Q: The target is the pentacotripeptide-repeat region of a PRORP domain-containing protein from Manihot esculenta: MEESQLKPDLVTYSILINGMCKAGKINDAKELFSSLFENGLQPDVYVYSTIMKGLCQQGLMDEAYKVFKDMEKVGCLPNNCCYNIIIQGFLKHEDLPKASELIIEMVDKGFSADAATTELVVHLSLNNDLILRLLKVLARI

The starting antibody Fv, numbered sequentially along each chain, is: VH: EVQLQQSGAELVKPGASVKLSCTASGFTFTSKPIHWVKQRPEQGLEWIGRINPKGGYTKYDPKFQGKATITADTSSNTAYLQLSSLTSEDTAVYYCARLSSGYYWGQGTTLTVSS VL: DIVLTQSQKFMSTSVGDRVSVTCKASQNINFLLAWYQQKPGQSPKALIYSADSRHSGVPDRFTGSGSGTDFTLTISNVQSEDLAEYFCQQLSQYPFTFGGGTKLEIK

In silico complex, binder last:
């Protein structure tokens, strides 16, 4: 129905936010994310994970982590994908203390590293012993 | 070759502010955190904080919250340490460092706070 | 904050000797410990990362060992140029604290 085209739904917001993040237009993506609430919509886990990924790619780790924590507050619990996105962000920015904390939290909740997270841990050559220990934690899943 | 070139010695009065610089070369500046470390003869080495130049993501030792501000300018490949409300306790040598994929330290900047 | 204790502030040795510098962490830091050498008037030089891994260009007479809370930097066949202060640093959690240092004197 053409009437639904006048008011974007969550799928439309997700596509537009993702496109803006990939284009490096993070401020536009954040504005669009905020307007979702102004239009009476509630983000789902996919929309949250999309904006988190864009924020991480731009190095805005405090903002990405705030989104991660905010979704818990509103009852939209982070899933396996959300954990992997935020962990990859901290690993790429070499915040190993925070990444390690979140990996333990992820495993404790019954989630597991995806292939991208595992490859990133292996690729990081900060030290061999840290990589081995993170791999052992991930392998318990 | 990886290099971290720091600004020259500073002599400043108590209550003033100072901004020390650290210019990186030989690596992609936005790809690595830059750390700042304070050294005094009797207190040894103290980690102040770090910054990821892309996005400006920082972490600080709580003892330096409000004293130190770490920034980066990606157009000049330069990290900065700003110290405010200077006292004699701020007299030290300040280092910038890269602490991953090889550890590299700048030559240090001597700050003297004297009335 | 994680406290790193280097119990010996000064050590005296002779060329050709073996000397061990210790570092004890106040809590488990796994292998996330680095060792530095600092000569008078110079910036720190990294010797060891991850407790036991030598940085490129560091002589093999420098050996790191230990894990958890107890760490050791061993210098075999001490040379006159090893006159320096040696520091440990933990990279396990913020703030990334340093040990108090051990000054090595060569007779």
């Amino acid at each position: 129905m053409e009437e639904s085209q006048l008011k974007p739904d969550l799928v439309t917001y997700s596509i537009l936010i993702n496109g803006m993040c990939k284009a490096g237009k993070i401020n536009d993506a954040k504005e669009l994310f905020s307007s979702l609430f102004e239009n009476g919509l509630q983000p789902d886990v996919y929309v949250y994970s999309t904006i988190m990924k864009g924020l991480c790619q731009q190095g805005l780790m405090d903002e990405a982590y705030k989104v991660f924590k905010d979704m818990e507050k509103v009852g939209c619990l982070p899933n396996n994908c959300c954990y992997n996105i935020i962990i990859q962000g901290f690993l790429k920015h070499e915040d190993l203390p925070k990444a390690s904390e979140l990996i333990i939290e992820m495993v404790d909740k019954g989630f597991s590293a995806d292939a991208a997270t595992t490859e990133l841990v292996v690729h990081l050559s900060l030290n061999n012993d840290l990589i081995l220990r993170l791999l052992k934690v991930l392998a318990r899943i | 070759e990886v290099q971290l070139q720091q600004s020259g010695a500073e002599l400043v009065k108590p209550g003033a502010s100072v901004k020390l610089s650290c210019t990186a070369s030989g690596f992609t500046f936005t790809s690595k955190p830059i750390h700042w470390v304070k050294q005094r003869p009797e207190q040894g080495l103290e980690w102040i904080g770090r910054i990821n130049p892309k996005g400006g993501y920082t972490k600080y030792d709580p003892k330096f919250q409000g004293k130190a501000t770490i920034t980066a300018d990606t157009s000049s490949n330069t990290a900065y340490l700003q110290l405010s409300s200077l006292t004699s306790e701020d007299t030290a040598v300040y280092y910038c460092a890269r602490l991953s994929s090889g550890y590299y330290w700048g030559q240090g900047t001597t700050l003297t706070v004297s009335s | 904050d994680i406290v790193l204790t280097q119990s010996q502030k000064f050590m005296s040795t002779s060329v050709g000797d073996r000397v061990s510098v210790t570092c004890k962490a106040s809590q488990n830091i796994n292998f996330l410990l680095a060792w530095y050498q600092q000569k008078p008037g110079q910036s720190p030089k990294a010797l060891i990362y991850s407790a036991d891994s030598r940085h490129s260009g560091v002589p093999d007479r420098f050996t790191g060992s230990g894990s958890g809370t107890d760490f050791t930097l061993t210098i075999s066949n001490v040379q006159s140029e090893d006159l320096a202060e040696y520091f440990c640093q933990q990279l396990s959690q913020y703030p990334f604290t340093f040990g108090g240092g051990t000054k090595l004197e060569i007779k």

A: All structures and outcomes here are computed predictions and may not reflect real binding.

Q: Light-chain F31 rests against the target's R133. With F31M, would the complex be more or less stable?

A: More stable, the prediction says, so this mutant becomes the incumbent. Methionine makes no lasting contact, which leaves the gain unexplained.

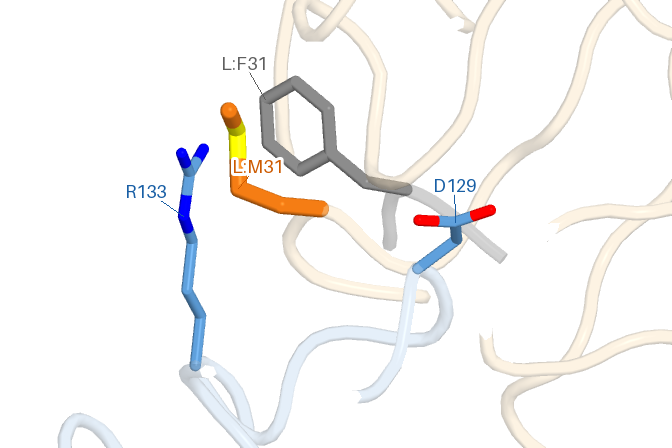
Light-chain F31M near the target's D129 and R133, with the old side chain gray, the new one orange and target residues blue. Throughout, dashed lines are the polar contacts of just the one model drawn; the text goes by what most predictions agree on, which may be fewer bonds.

Q: Heavy-chain G55 grazes the target's Q58, G59 and L60, while heavy-chain Y103 and light-chain M31 lack steady contacts. With heavy-chain G55S/Y103N and light-chain M31F, would binding stay the same?

A: No, predicted binding falls sharply, and no reliable pose emerges. The starting design docked with F31, so the heavy-chain substitutions are likelier culprits, perhaps by distorting their loops.

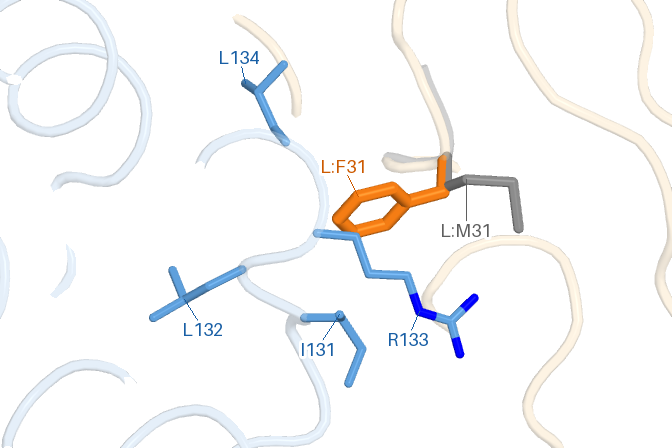
Light-chain M31F laid onto the earlier pose, beside the target's I131, L132, R133 and L134.

Q: In CDR-H3, heavy-chain L99 has no steady contact and S100 hydrogen-bonds to the target's E94. What would you anticipate from L99F/S100N?

A: A predicted decline. Both new residues only brush E94, and N100 also grazes the target's N128. Heavy-chain S101 picks up a hydrogen bond to E94, but apparently cannot make up for the one lost.

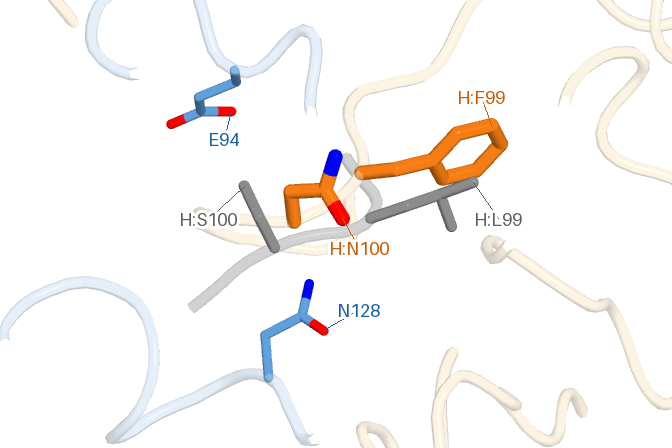
Heavy-chain L99F/S100N with the target's E94 and N128.

Q: Heavy-chain Y57 lies against the target's M61, D62, F90 and D95, hydrogen-bonding to D95. Light-chain S50 skims the target's D129. What is the effect of heavy-chain Y57Q with light-chain S50T?

A: Strongly negative in the model, with no dependable pose. Glutamine probably cannot replace the ring's broad packing surface, though S50T may contribute.

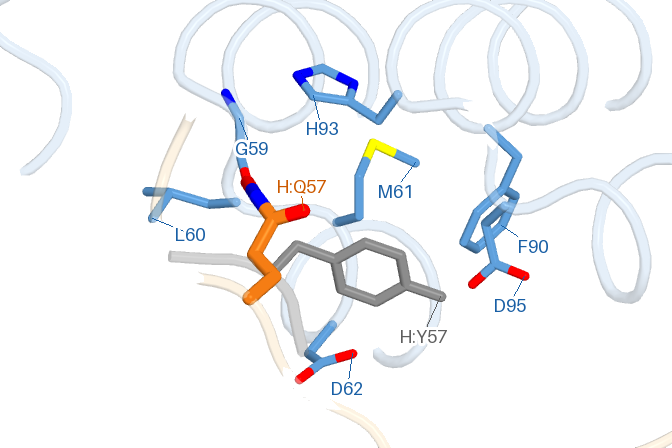
Heavy-chain Y57Q among the target's M61, D62, F90 and D95.

Q: Would light-chain S50I alone, at that serine beside the target's D129, make the complex more or less stable?

A: Less stable, as modelled. Isoleucine reaches the target's L132, R133 and K136, but added contact need not help. A branched, nonpolar group may suit these largely charged surroundings poorly.

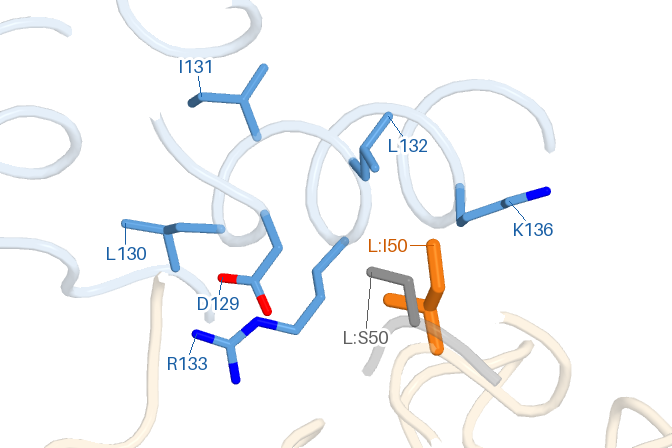
Light-chain S50I with the target's D129, L132, R133 and K136.

Q: Heavy-chain S101 lightly touches the target's N127 and D129, and heavy-chain Y103 has no steady partner. Would binding stay the same with S101Y/Y103N?

A: No, it is expected to drop steeply, with no convincing pose. Tyrosine may crowd position 101. Y103N also appeared in an earlier mutant that lost its pose, so Y103 may support the loop, but it is never changed alone.

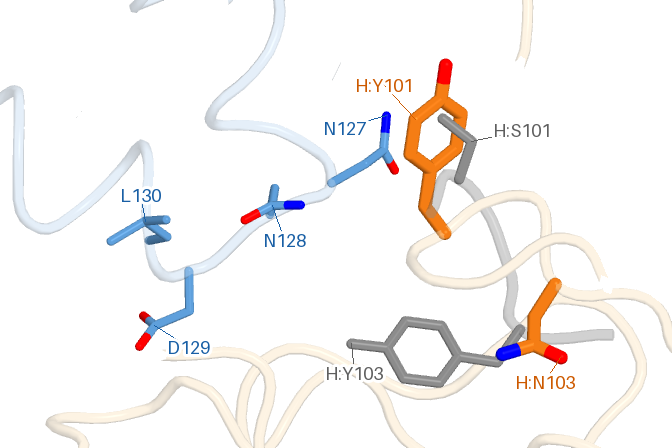
Heavy-chain S101Y/Y103N near the target's N127, N128, D129 and L130.

Q: What would you anticipate from heavy-chain Y57F with light-chain M31T? The tyrosine packs and bonds to the target's D95, while the methionine has no steady contact.

A: A decline in predicted binding. F57 keeps the packing but loses the hydrogen bond, and T31 merely grazes the target's D129 and R133. The missing hydroxyl is a plausible cause, though not isolated.

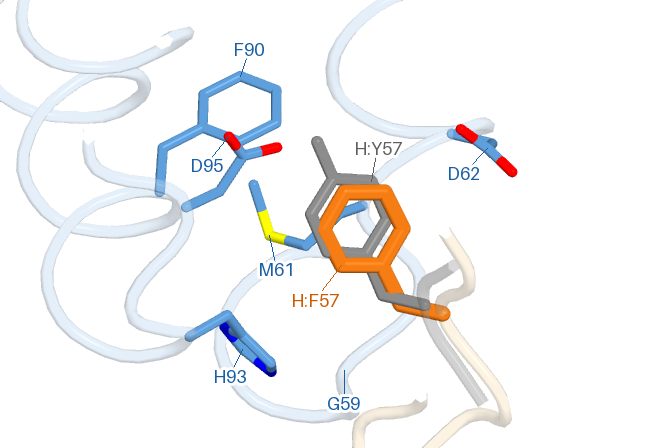
Heavy-chain Y57F against the target's M61, D62, F90 and D95.

Q: Light-chain Y94 packs against the target's D95 and P97 and hydrogen-bonds to D95. Light-chain Y49, in the framework, has no steady contact. What is the effect of Y49V/Y94F?

A: Negative, by prediction. F94 still packs but cannot form that bond, and V49 just brushes the target's D129. Heavy-chain K59 gains a salt bridge to D95, while light-chain F96 loses P97. Again a lost hydroxyl may matter, although Y49V could share responsibility.

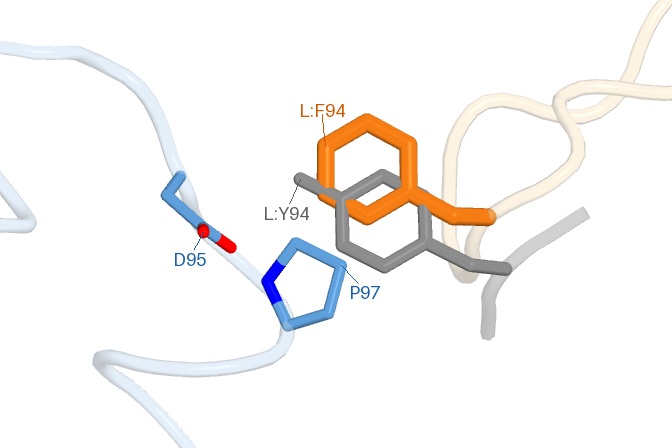
Light-chain Y94F with the target's D95 and P97.

Q: Heavy-chain N52 sits against the target's H93, and light-chain L32 now grazes the target's I131. With heavy-chain N52H and light-chain L32A, is the complex more or less stable?

A: More stable in the model, and both substitutions join the incumbent. H52 still packs on H93, A32 skims the target's D129, and heavy-chain K54 loses its hydrogen bond to the backbone of the target's Q57. A ring may fit H93 better, or alanine may let the light chain settle closer.

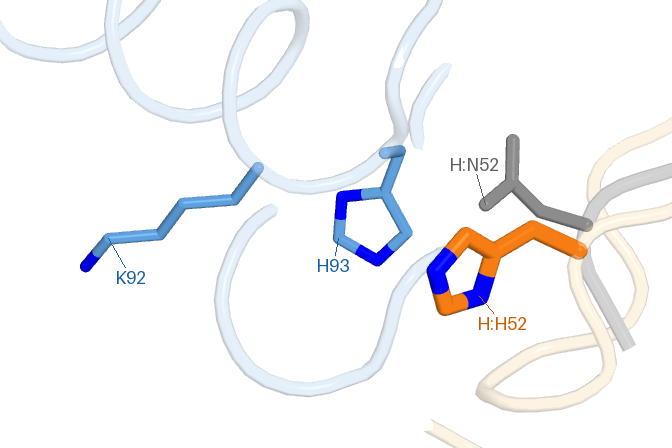
Heavy-chain N52H beside the target's K92 and H93.

Q: Heavy-chain H52 meets the target's H93, heavy-chain Y57 covers the patch around the target's F90 and D95, and light-chain M31 now rests on the target's D129. Would binding hold with heavy-chain H52L/Y57R and light-chain M31F?

A: No, computed binding drops greatly and the pose becomes uncertain. As with Y57Q, losing the ring at 57 is a reasonable suspect, but the other substitutions could contribute.

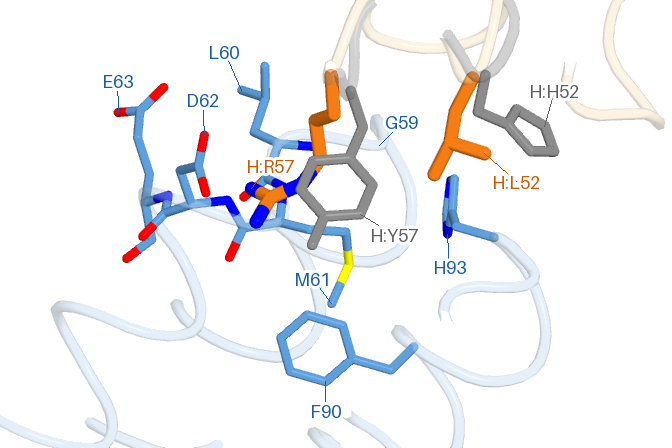
Heavy-chain H52L/Y57R laid onto the earlier pose, near the target's M61, D62, F90 and H93.

Q: Heavy-chain S100 hydrogen-bonds to the target's E94. What would you anticipate from S100T alone?

A: A predicted decline. Threonine keeps a hydroxyl yet only brushes the target's E94, N127 and D129, so its extra methyl may spoil the bonding geometry. Light-chain A32 gains packing on the target's L130, but light-chain S50 loses a hydrogen bond to the backbone of the target's N128.

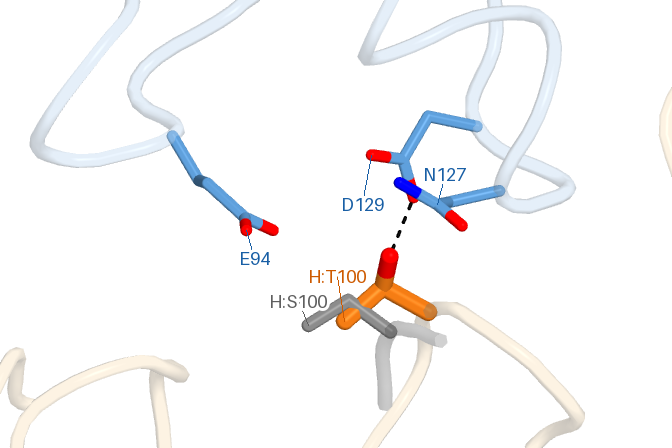
Heavy-chain S100T with the target's E94, N127 and D129.

Q: Light-chain F96 packs against the target's P97. What is the effect of F96M?

A: Negative, as predicted. Methionine holds no steady contact, and light-chain S50 again loses its bond to the target's N128. A flat aromatic face probably suits proline better than a flexible chain does.

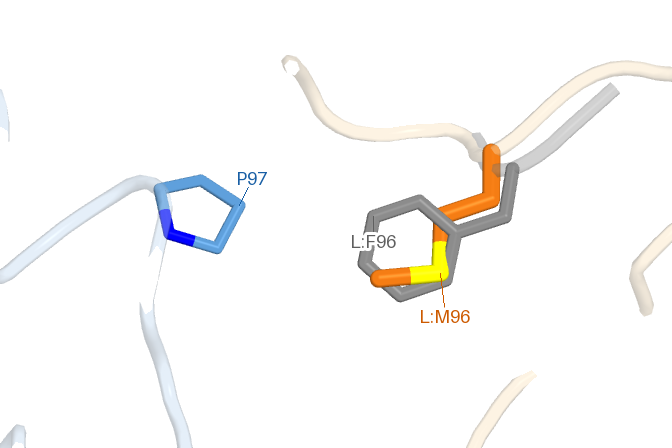
Light-chain F96M beside the target's P97.

Q: Heavy-chain P33 rests on the target's E94, heavy-chain K54 skims the target's Q57, Q58, G59 and H93, and light-chain S92 grazes the target's P97. With heavy-chain P33A/K54N and light-chain S92W, is the complex more or less stable?

A: More stable by prediction, making this the incumbent. A33 hydrogen-bonds to E94 through its backbone, probably using the amide hydrogen that proline lacks. N54 hydrogen-bonds to H93, and W92 packs on the target's L130. Light-chain S50 shifts its bond from the target's N128 backbone to that of D129. Any of these could help.

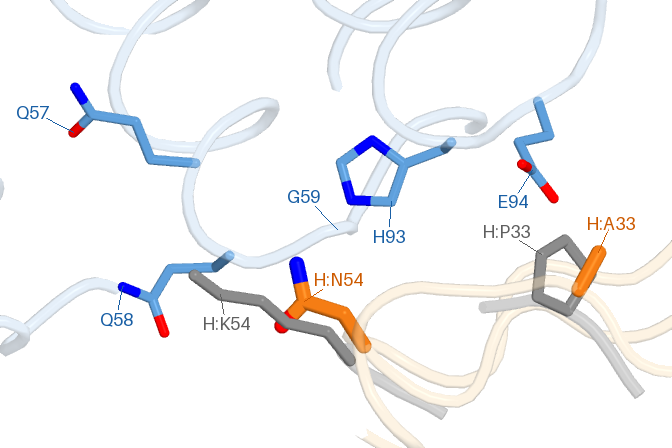
Heavy-chain P33A/K54N with the target's Q57, Q58, G59, H93 and E94.

Q: Light-chain M31 now only brushes the target's D129. If M31E were the only difference, would binding stay the same?

A: Yes, predicted binding is about equal, and M31 stays. Glutamate packs on the target's L132 and forms a salt bridge with K136, but the cost of shedding water may offset that.

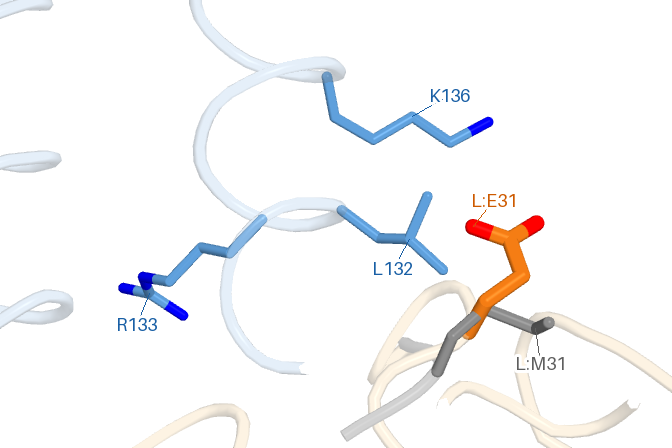
Light-chain M31E with the target's L132, R133 and K136.

Q: Light-chain N30 grazes the target's R133. What would you anticipate from N30Q?

A: Essentially no predicted change, so the incumbent stands. Glutamine makes no steady contact, suggesting the original touch contributes little.

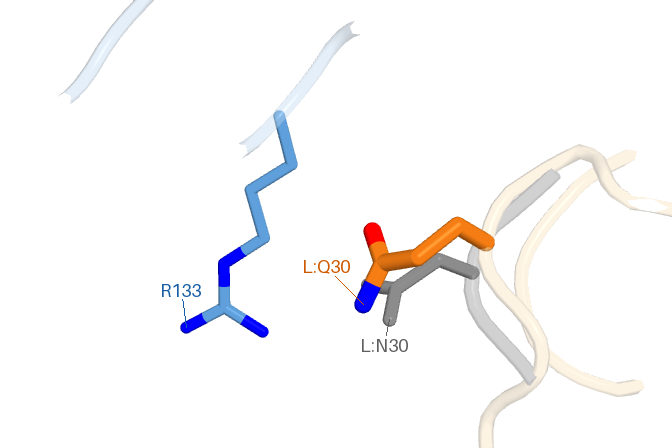
Light-chain N30Q near the target's R133.

Q: Heavy-chain A33 bonds through its backbone to the target's E94, light-chain W92 rests on the target's L130, and light-chain Q93 skims the target's P97. What is the effect of heavy-chain A33N with light-chain W92I/Q93V?

A: Strongly negative in the model, with no trustworthy pose. Asparagine may crowd E94, and isoleucine may cover L130 less well, but their effects cannot be separated from that of Q93V.

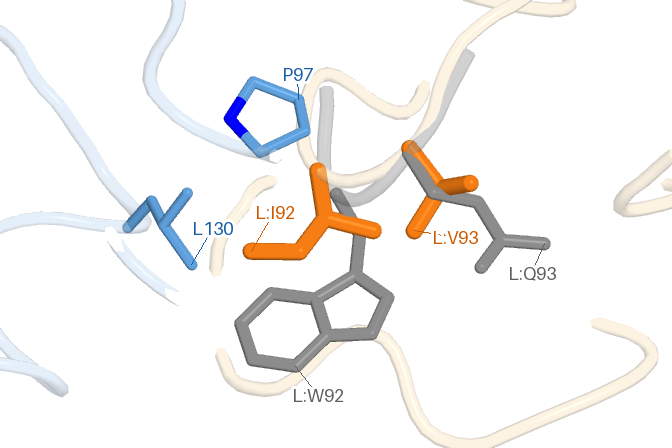
Light-chain W92I/Q93V laid onto the earlier pose, near the target's P97 and L130.

Q: Which design comes out best overall?

A: The one carrying heavy-chain P33A/N52H/K54N and light-chain F31M/L32A/S92W. It is predicted to bind far better than the start, with a confidently modelled interface: VH: EVQLQQSGAELVKPGASVKLSCTASGFTFTSKAIHWVKQRPEQGLEWIGRIHPNGGYTKYDPKFQGKATITADTSSNTAYLQLSSLTSEDTAVYYCARLSSGYYWGQGTTLTVSS VL: DIVLTQSQKFMSTSVGDRVSVTCKASQNINMALAWYQQKPGQSPKALIYSADSRHSGVPDRFTGSGSGTDFTLTISNVQSEDLAEYFCQQLWQYPFTFGGGTKLEIK

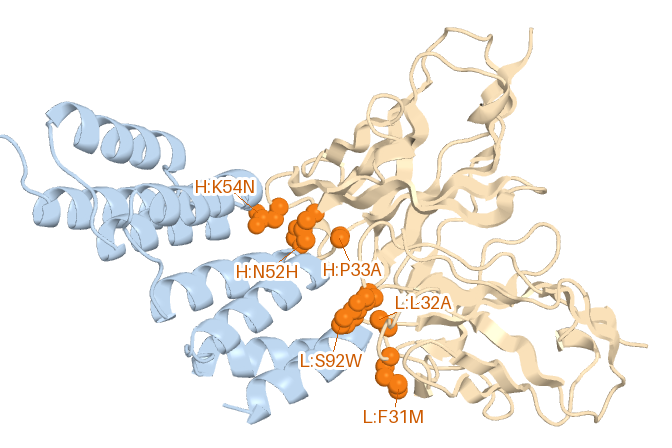
The final complex, with the target pale blue, the binder pale orange and side chains differing from the start as orange spheres.

Q: What does this target want from a binder?

A: The predictions favor hydrogen bonds and aromatic packing around the target's H93 to P97. H93 is held by heavy-chain H52 and N54, while heavy-chain R50 bonds to the backbone of H93 and E94. E94 suits small partners, namely serine at heavy-chain 100 and the backbone of heavy-chain A33. D95 takes hydrogen bonds from tyrosines at heavy-chain 57 and light-chain 94. The former also covers the target's M61, D62 and F90, and the latter joins light-chain F96 against P97.

Nearby, the favored design puts small light-chain A32 and S50, plus the backbone of light-chain L33, against the target's D129. Light-chain W92 covers the target's L130, and light-chain Y49 meets its N127.

The predictions argue against enlarging heavy-chain S100, putting isoleucine at light-chain 50 or removing the ring at light-chain 96. Less certainly, since those substitutions came in combinations, they discourage replacing heavy-chain Y57, heavy-chain Y103 or light-chain Y94. Extra contacts toward the target's L132, R133 and K136 bring no predicted gain.